# Mutating a minibinder against a Rothia nasimurium prevent-host-death protein

The target was the prevent-host-death protein from Rothia nasimurium.

Target sequence: MTRRDGENLVLMTEHEADERRNMFAIAAQIIAATTLEGGSLDERMATVFPWMLALDTGNRELYARELIDTARAAFATNQPKTLLVGVRSWFESATALAAGLDKVEPEWLAGPVAP

Starting binder sequence: SKKKIIRKIESFDIRQAENIKNFLKVRKIILKFINKAKSPTARNLFENILKRLTKKFLKRLARAEKKHIKELKALQ

Structure prediction before any mutation:
């Protein structure tokens, strides 16, 4: 069926459609963070991805930079999976840091042990 | 007093073996996150945590050994 305006129909699997919607949602969130006025980049990204607050300030800045670069690369190459994988990996990392992995201390026995 | 020195050596050895075991448990957990991480930045964060923790642990071992040697010399 041909449209009067000359547009073509595109068929895609439900999985492909879901991936496009997920990438679009992530892209919209990143664009909102990068185009908002006020605050530092890491502060704006944290409003979109609140789990970034589990990172210290230096790590938040590194993460924000890598996430934006990954999004730019994903759009430039039309590779939405690299963005989704990146966000998922960073979420897992932030969750581990929130659980205290950066502050874990092995137990240390300082005194004599009784026989 | 030879028995007192021997007991002190044995106690120190047991304590340090347990301290090494405790460190290795934590190291294993951090290595899991290093191996699982897909992001180079995230992997580097965990590698730096492990490096800092390892340096701190090795310094503790060295200090404990120096203290132990002083205590043994004081028993002579």
């Amino acid at each position: 069926m041909t449209r009067r305006d000359g547009e073509n129909l595109v068929l895609m699997t439900e999985h492909e459609a879901d991936e496009r919607r997920n990438m679009f949602a992530i892209a919209a969130q990143i664009i909102a963070a990068t185009t908002l006025e006020g605050g530092s980049l890491d502060e704006r990204m944290a409003t979109v991805f609140p789990w970034m607050l589990a990172l210290d300030t230096g790590n938040r800045e590194l993460y924000a930079r890598e996430l934006i670069d990954t999004a730019r690369a994903a759009f430039a190459t039309n590779q939405p999976k690299t963005l989704l994988v990146g966000v998922r990996s960073w979420f897992e990392s932030a969750t581990a840091l929130a659980a205290g992995l950066d502050k874990v201390e092995p137990e240390w026995l300082a005194g004599p042990v009784a026989p | 007093s030879k028995k007192k020195i021997i007991r002190k050596i044995e106690s120190f050895d047991i304590r340090q073996a347990e301290n090494i075991k405790n460190f290795l448990k934590v190291r294993k957990i951090i290595l899991k996150f290093i191996n699982k991480a897909k992001s180079p930045t995230a992997r580097n964060l965990f590698e730096n945590i492990l490096k800092r923790l390892t340096k701190k642990f090795l310094k503790r071992l060295a200090r404990a050994e120096k203290k132990h040697i002083k205590e043994l010399k004081a028993l002579q």

All structures and binding outcomes described here were computed, not measured.

## Round 1: Thr41Leu

The starting design, the first reference, could not be placed reliably on the target, so Thr41 in its second helix had no known partners. Swapping it for the more hydrophobic leucine left predicted binding about the same. The placement remained uncertain, and the mutation was not kept.

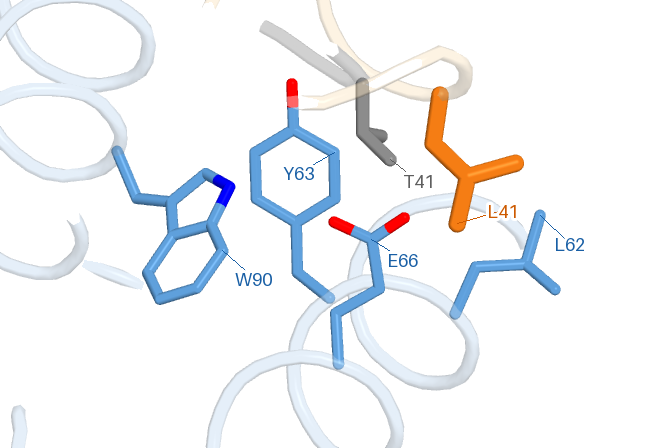
Thr41Leu, with the old side chain in gray, the new one in orange, and target Leu62, Tyr63, Glu66 and Trp90 in blue. Dashes in these pictures mark polar contacts in a single prediction; the text counts only contacts that most of the models share.

## Round 2: Thr41Tyr and Ile49Asn

Two second-helix residues without established contacts changed together, Thr41 to a bulky tyrosine and Ile49 to a polar asparagine. Computed binding went down, and both were dropped. With the complex still ill defined, contacts could not explain the loss.

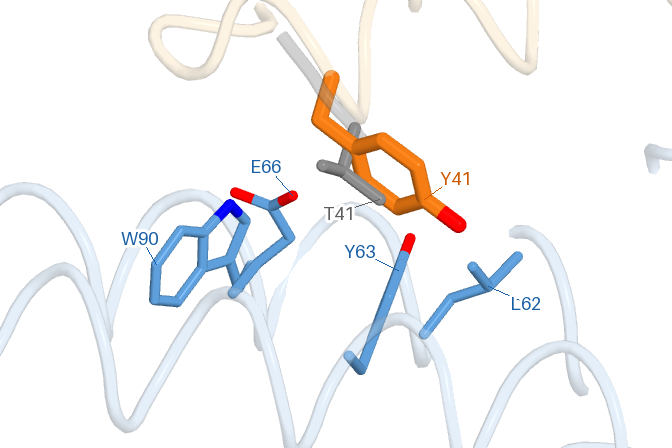
Thr41Tyr with target Leu62, Tyr63, Glu66 and Trp90.

## Round 3: Asn19His and Ile30Phe

In the binder's first helix, Asn19 and Ile30, whose partners were also unknown, both received aromatic rings. Predicted binding was weaker. No dependable structure emerged to suggest why, and the starting design remained the reference.

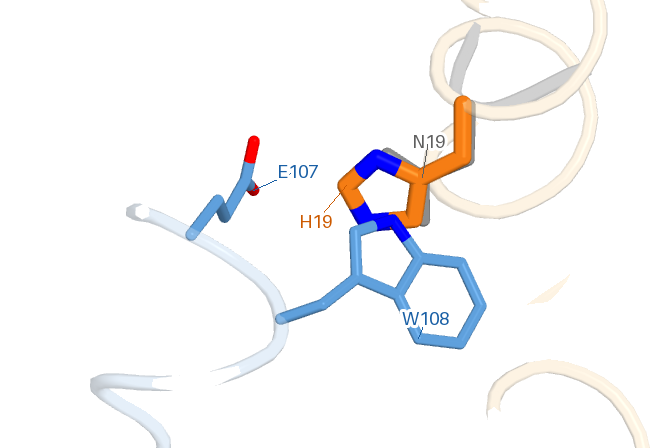
Asn19His with target Glu107 and Trp108, the old binder superimposed on the new pose.

## Round 4: Leu45Ile

Leu45, in the second helix and with no assignable contacts, became its isomer isoleucine. Computed binding went up, making this the new reference.

The binder now had a defined position, with Ile45 resting against target Asn59 and Leu97. Isoleucine branches closer to the backbone than leucine, and that shape may have fitted this patch better.

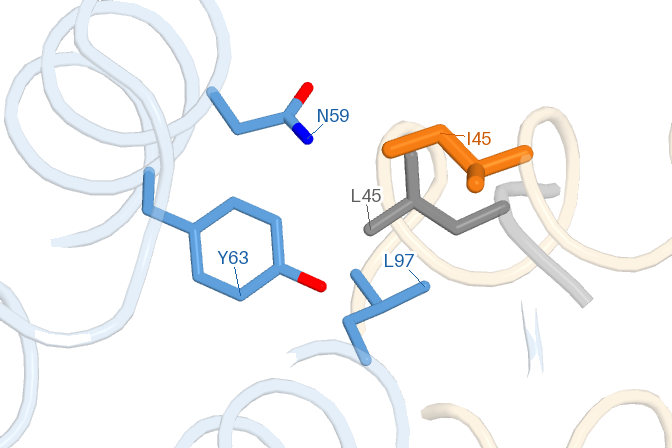
Leu45Ile with target Asn59, Tyr63 and Leu97.

## Round 5: Ser11Asp and Ala42Pro

Ser11 in the first helix, which hydrogen-bonded to the backbone of target Val113, became aspartate. Ala42 in the second, which grazed target Tyr63 and Ser93, became proline. The pair weakened predicted binding and was discarded.

Asp11 lost the hydrogen bond, and binder Arg15 came away from target Ala110. Pro42 lay against target Trp90, but proline can strain a helix, so either mutation could have been responsible.

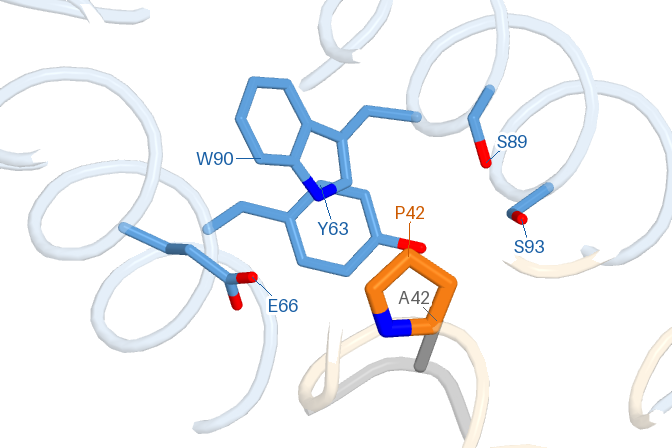
Ala42Pro with target Tyr63, Glu66, Ser89, Trp90 and Ser93.

## Round 6: Gln16Met and Lys38Arg

Methionine replaced Gln16, a first-helix residue that just brushed target Trp108. Arginine replaced Lys38 in the binder's loop, which touched target Val85 and made a backbone hydrogen bond to target Ser89. Computed binding hardly moved, so the reference stood.

Met16 settled against Trp108 and Arg38 added packing with Ser89. However, binder Arg15 and Leu61 lost touch with target Ala110 and Trp108, respectively, perhaps cancelling the gains.

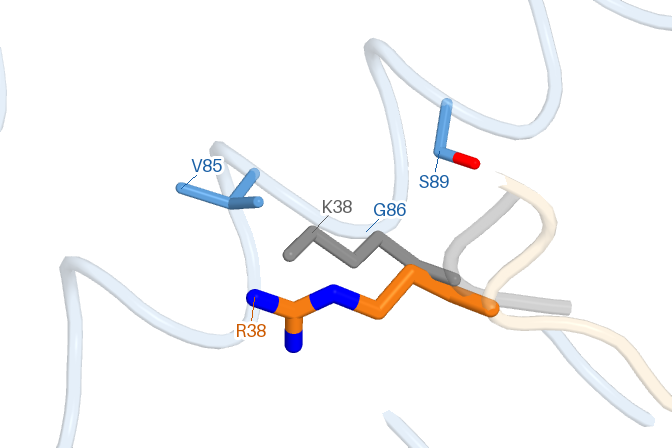
Lys38Arg with target Val85, Gly86 and Ser89.

## Round 7: Ala42Gln

Binder Ala42, scarcely reaching target Tyr63 and Ser93, was lengthened to glutamine. Predicted binding was essentially unchanged, and the reference kept its alanine.

Gln42 hydrogen-bonded to target Ser89 and Ser93 and packed against target Trp90. Meanwhile, the binder's loop lost its hydrogen bonds from Lys38 to Ser89 and from Ser39 to Trp90, which suggests a roughly even trade.

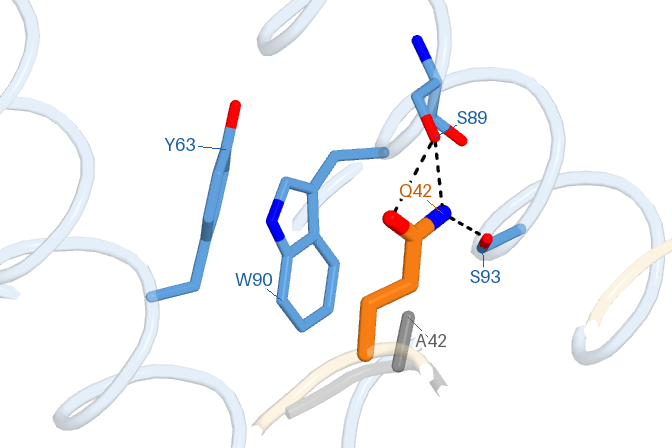
Ala42Gln with target Tyr63, Ser89, Trp90 and Ser93.

## Round 8: Thr41Leu

Thr41Leu was tried again, now alongside Ile45. Here the threonine sat against target Leu62 and Tyr63 and hydrogen-bonded to target Glu66. Computed binding fell, and threonine stayed.

Leu41 contacted target Leu62, Glu66 and Trp90, but not Tyr63. Putting a hydrocarbon beside the charged Glu66, in place of a hydrogen-bonding hydroxyl, may have been costly.

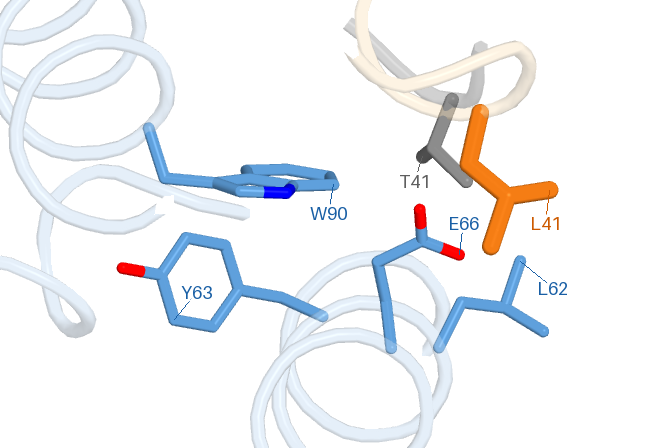
Thr41Leu with target Leu62, Tyr63, Glu66 and Trp90.

## Round 9: Ala42Lys

A long, positively charged lysine replaced binder Ala42 and its faint contacts with target Tyr63 and Ser93. The result was weaker predicted binding, and it was set aside.

Lys42 hydrogen-bonded to target Ser89 and leaned on target Trp90. The loop lost the same hydrogen bonds as in round 7, plus the contact between binder Lys38 and target Val85. Lysine apparently disturbed more than glutamine while offering target Ser93 no bond.

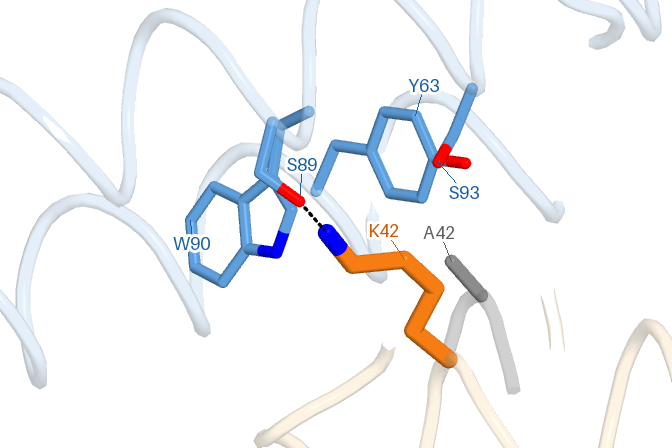
Ala42Lys with target Tyr63, Ser89, Trp90 and Ser93.

## Round 10: Ser39Phe

Ser39 in the binder's loop, hydrogen-bonded to target Glu66 and Trp90, became phenylalanine. Computed binding held about level, leaving the reference in place. The ring lay against target Glu66, Thr70, Gly86 and Trp90, so broader packing probably made up for the lost hydrogen bonds.

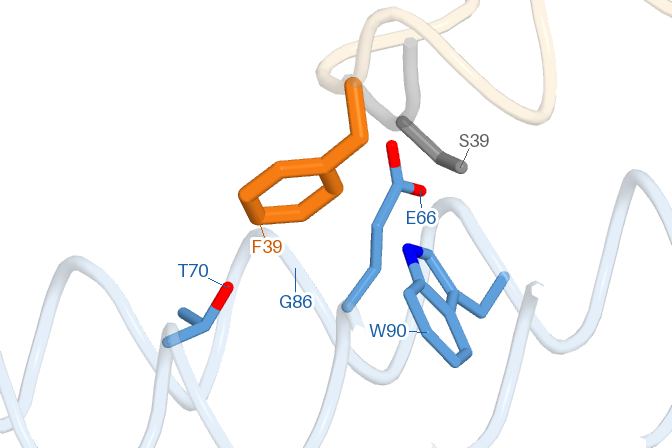
Ser39Phe with target Glu66, Thr70, Gly86 and Trp90.

## Round 11: Phe46Ser and Arg60Met

In the second helix, serine replaced Phe46, which nestled among target Ser93, Ala96, Leu97 and Leu101, and methionine replaced Arg60, which lay against target Trp108. Predicted binding was far weaker, and neither was kept.

The binder no longer had a reliable position. Removing a large ring from a mostly hydrophobic patch is a plausible cause, although this round could not separate the two mutations.

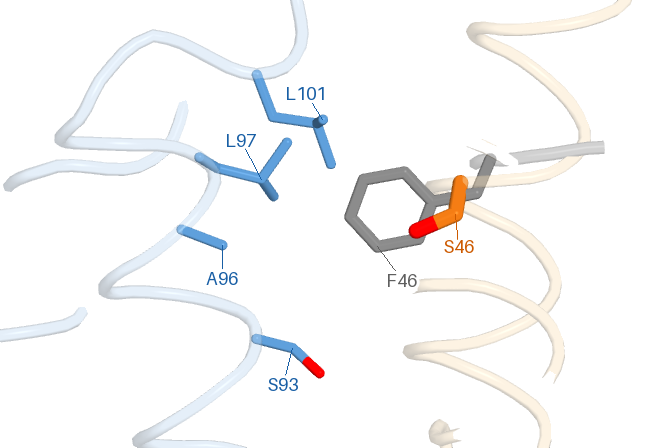
Phe46Ser with target Ser93, Ala96, Leu97 and Leu101.

## Round 12: Arg7Tyr and Ala42Gln

Arg7, in the first helix and without a lasting target contact, became tyrosine. Ala42, lightly touching target Tyr63 and Ser93, again became glutamine. Computed binding rose, and both joined Ile45 in the reference.

Tyr7 packed against target Pro115, while Gln42 bonded to target Ser89 and Ser93 at the same cost to the loop as before. Since Ala42Gln alone had been neutral, the gain likely depended on Tyr7, by itself or together with Gln42. Aromatic rings often stack well on proline.

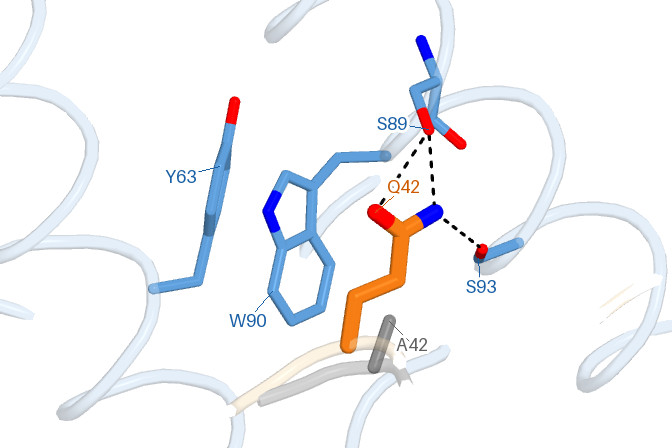
Ala42Gln with target Tyr63, Ser89, Trp90 and Ser93.

## Round 13: Thr41Leu

In the updated reference, binder Thr41 touched target Leu62 and Trp90 and hydrogen-bonded to target Glu66. Leucine was substituted once more. Predicted binding became much stronger, and this design took over as the reference.

Leu41 packed against target Leu62, Tyr63 and Trp90, a hydrophobic cluster well suited to it. Unlike in round 8, it reached Tyr63 and did not press on Glu66. Only Tyr7 and Gln42 distinguished the two designs, and the adjacent Gln42 may have changed how leucine was seated.

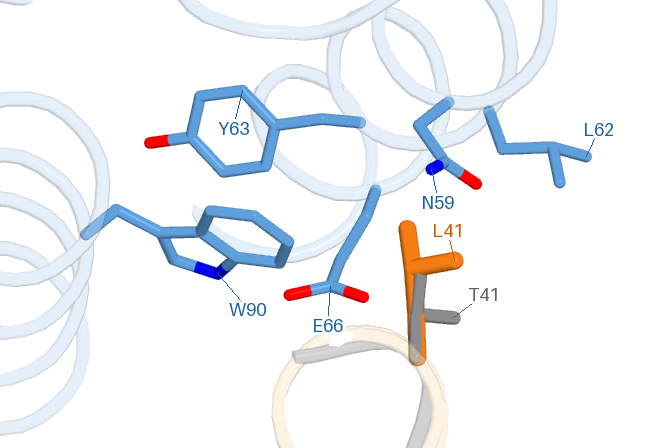
Thr41Leu with target Asn59, Leu62, Tyr63, Glu66 and Trp90.

## Round 14: Leu41Phe

Binder Leu41, seated among target Leu62, Tyr63 and Trp90, was enlarged to phenylalanine. Computed binding dropped sharply, so leucine was retained.

Phe41 kept Leu62 and Trp90 but missed Tyr63, and binder Ile45 lost its own contact with Trp90. The rigid ring was probably a poor fit for the space.

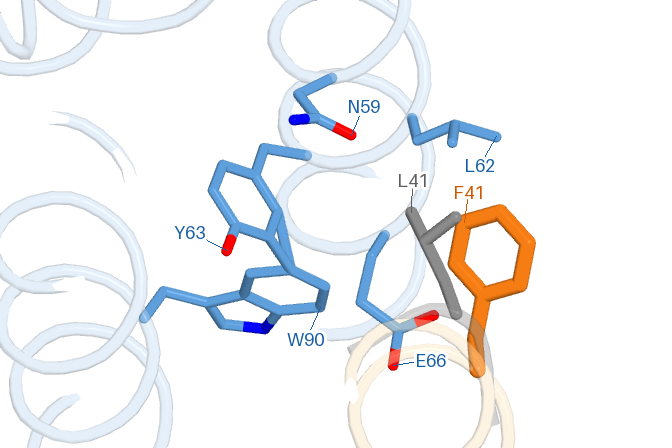
Leu41Phe with target Asn59, Leu62, Tyr63, Glu66 and Trp90.

## Round 15: Leu41Met

Flexible, unbranched methionine next replaced binder Leu41 at the same cluster of target Leu62, Tyr63 and Trp90. It gave far weaker predicted binding and was rejected. Met41 touched only Leu62, suggesting that the site rewarded leucine's branched shape as well as its hydrophobicity.

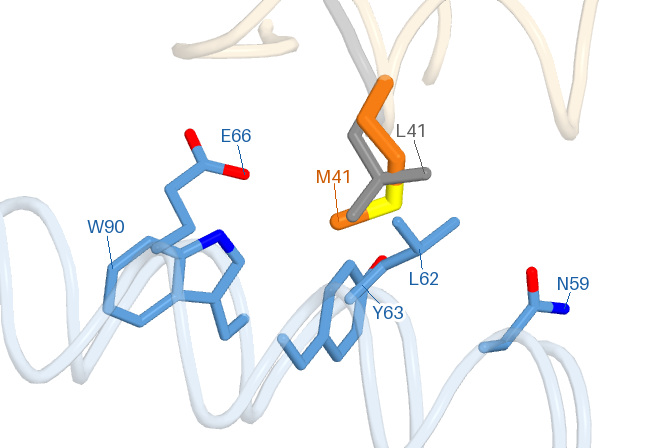
Leu41Met with target Asn59, Leu62, Tyr63, Glu66 and Trp90.

## Round 16: Arg52Phe

Arg52, a second-helix residue that only skimmed target Asp102, became phenylalanine. There was little change in computed binding, and the reference stayed. Phe52 found no consistent partner, as might be expected at the fringe of an interface.

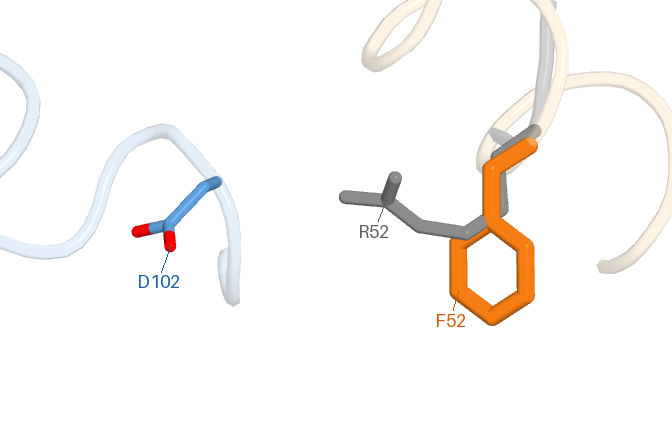
Arg52Phe with target Asp102.

## Round 17: Phe46Gln

Binder Phe46, resting on target Ser93, Leu97 and Leu101, was changed to glutamine. Predicted binding weakened greatly, and phenylalanine was kept.

Gln46 hydrogen-bonded to Ser93 but left both leucines, and binder Ile30 also lost contact with Leu101. A polar bond apparently could not replace hydrophobic packing, which supports the suspicion from round 11.

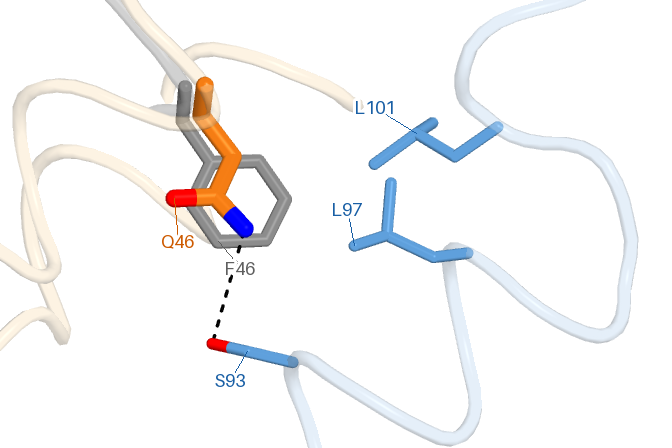
Phe46Gln with target Ser93, Leu97 and Leu101.

## The best design

The best design came from round 13 and carried Arg7Tyr, Thr41Leu, Ala42Gln and Leu45Ile. Its predicted binding was far stronger than the starting design's, and its interface was modelled with confidence.

Final binder sequence: SKKKIIYKIESFDIRQAENIKNFLKVRKIILKFINKAKSPLQRNIFENILKRLTKKFLKRLARAEKKHIKELKALQ

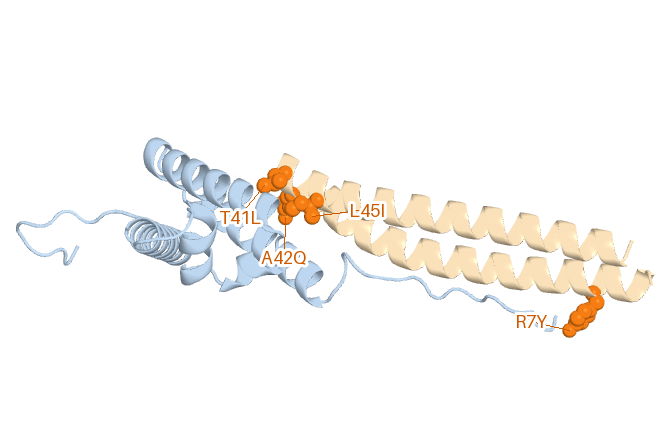
The final complex, with the target in pale blue, the binder in pale orange and the side chains that differ from the start as orange spheres.

## What this target wants from a binder

The predictions favor closely fitted hydrophobic side chains on the binder's second helix: Leu41 against target Leu62, Tyr63 and Trp90, Ile45 against target Asn59 and Trp90, and Phe46 over target Leu97 and Leu101. Among them, Gln42 offers an amide to target Ser89 and Ser93, while Tyr7 on the first helix covers target Pro115. Leu41 was favored only once Tyr7 and Gln42 were present, so these are best kept together.

The modelled interface also uses binder Ser11, Arg15, Asn19 and Asn22 to hydrogen-bond to the target's backbone between Glu107 and Val113. Binder Phe57, Arg60, Leu61 and Ala64 surround target Trp108, and binder Lys36 and Lys56 form salt bridges with target Glu92 and Glu105, respectively. None of these positions was tested alone.

The predictions argue against phenylalanine or methionine at binder position 41, lysine at 42 and a polar replacement for Phe46. They also gave little reward to new contacts around the binder's loop that came at the expense of existing hydrogen bonds.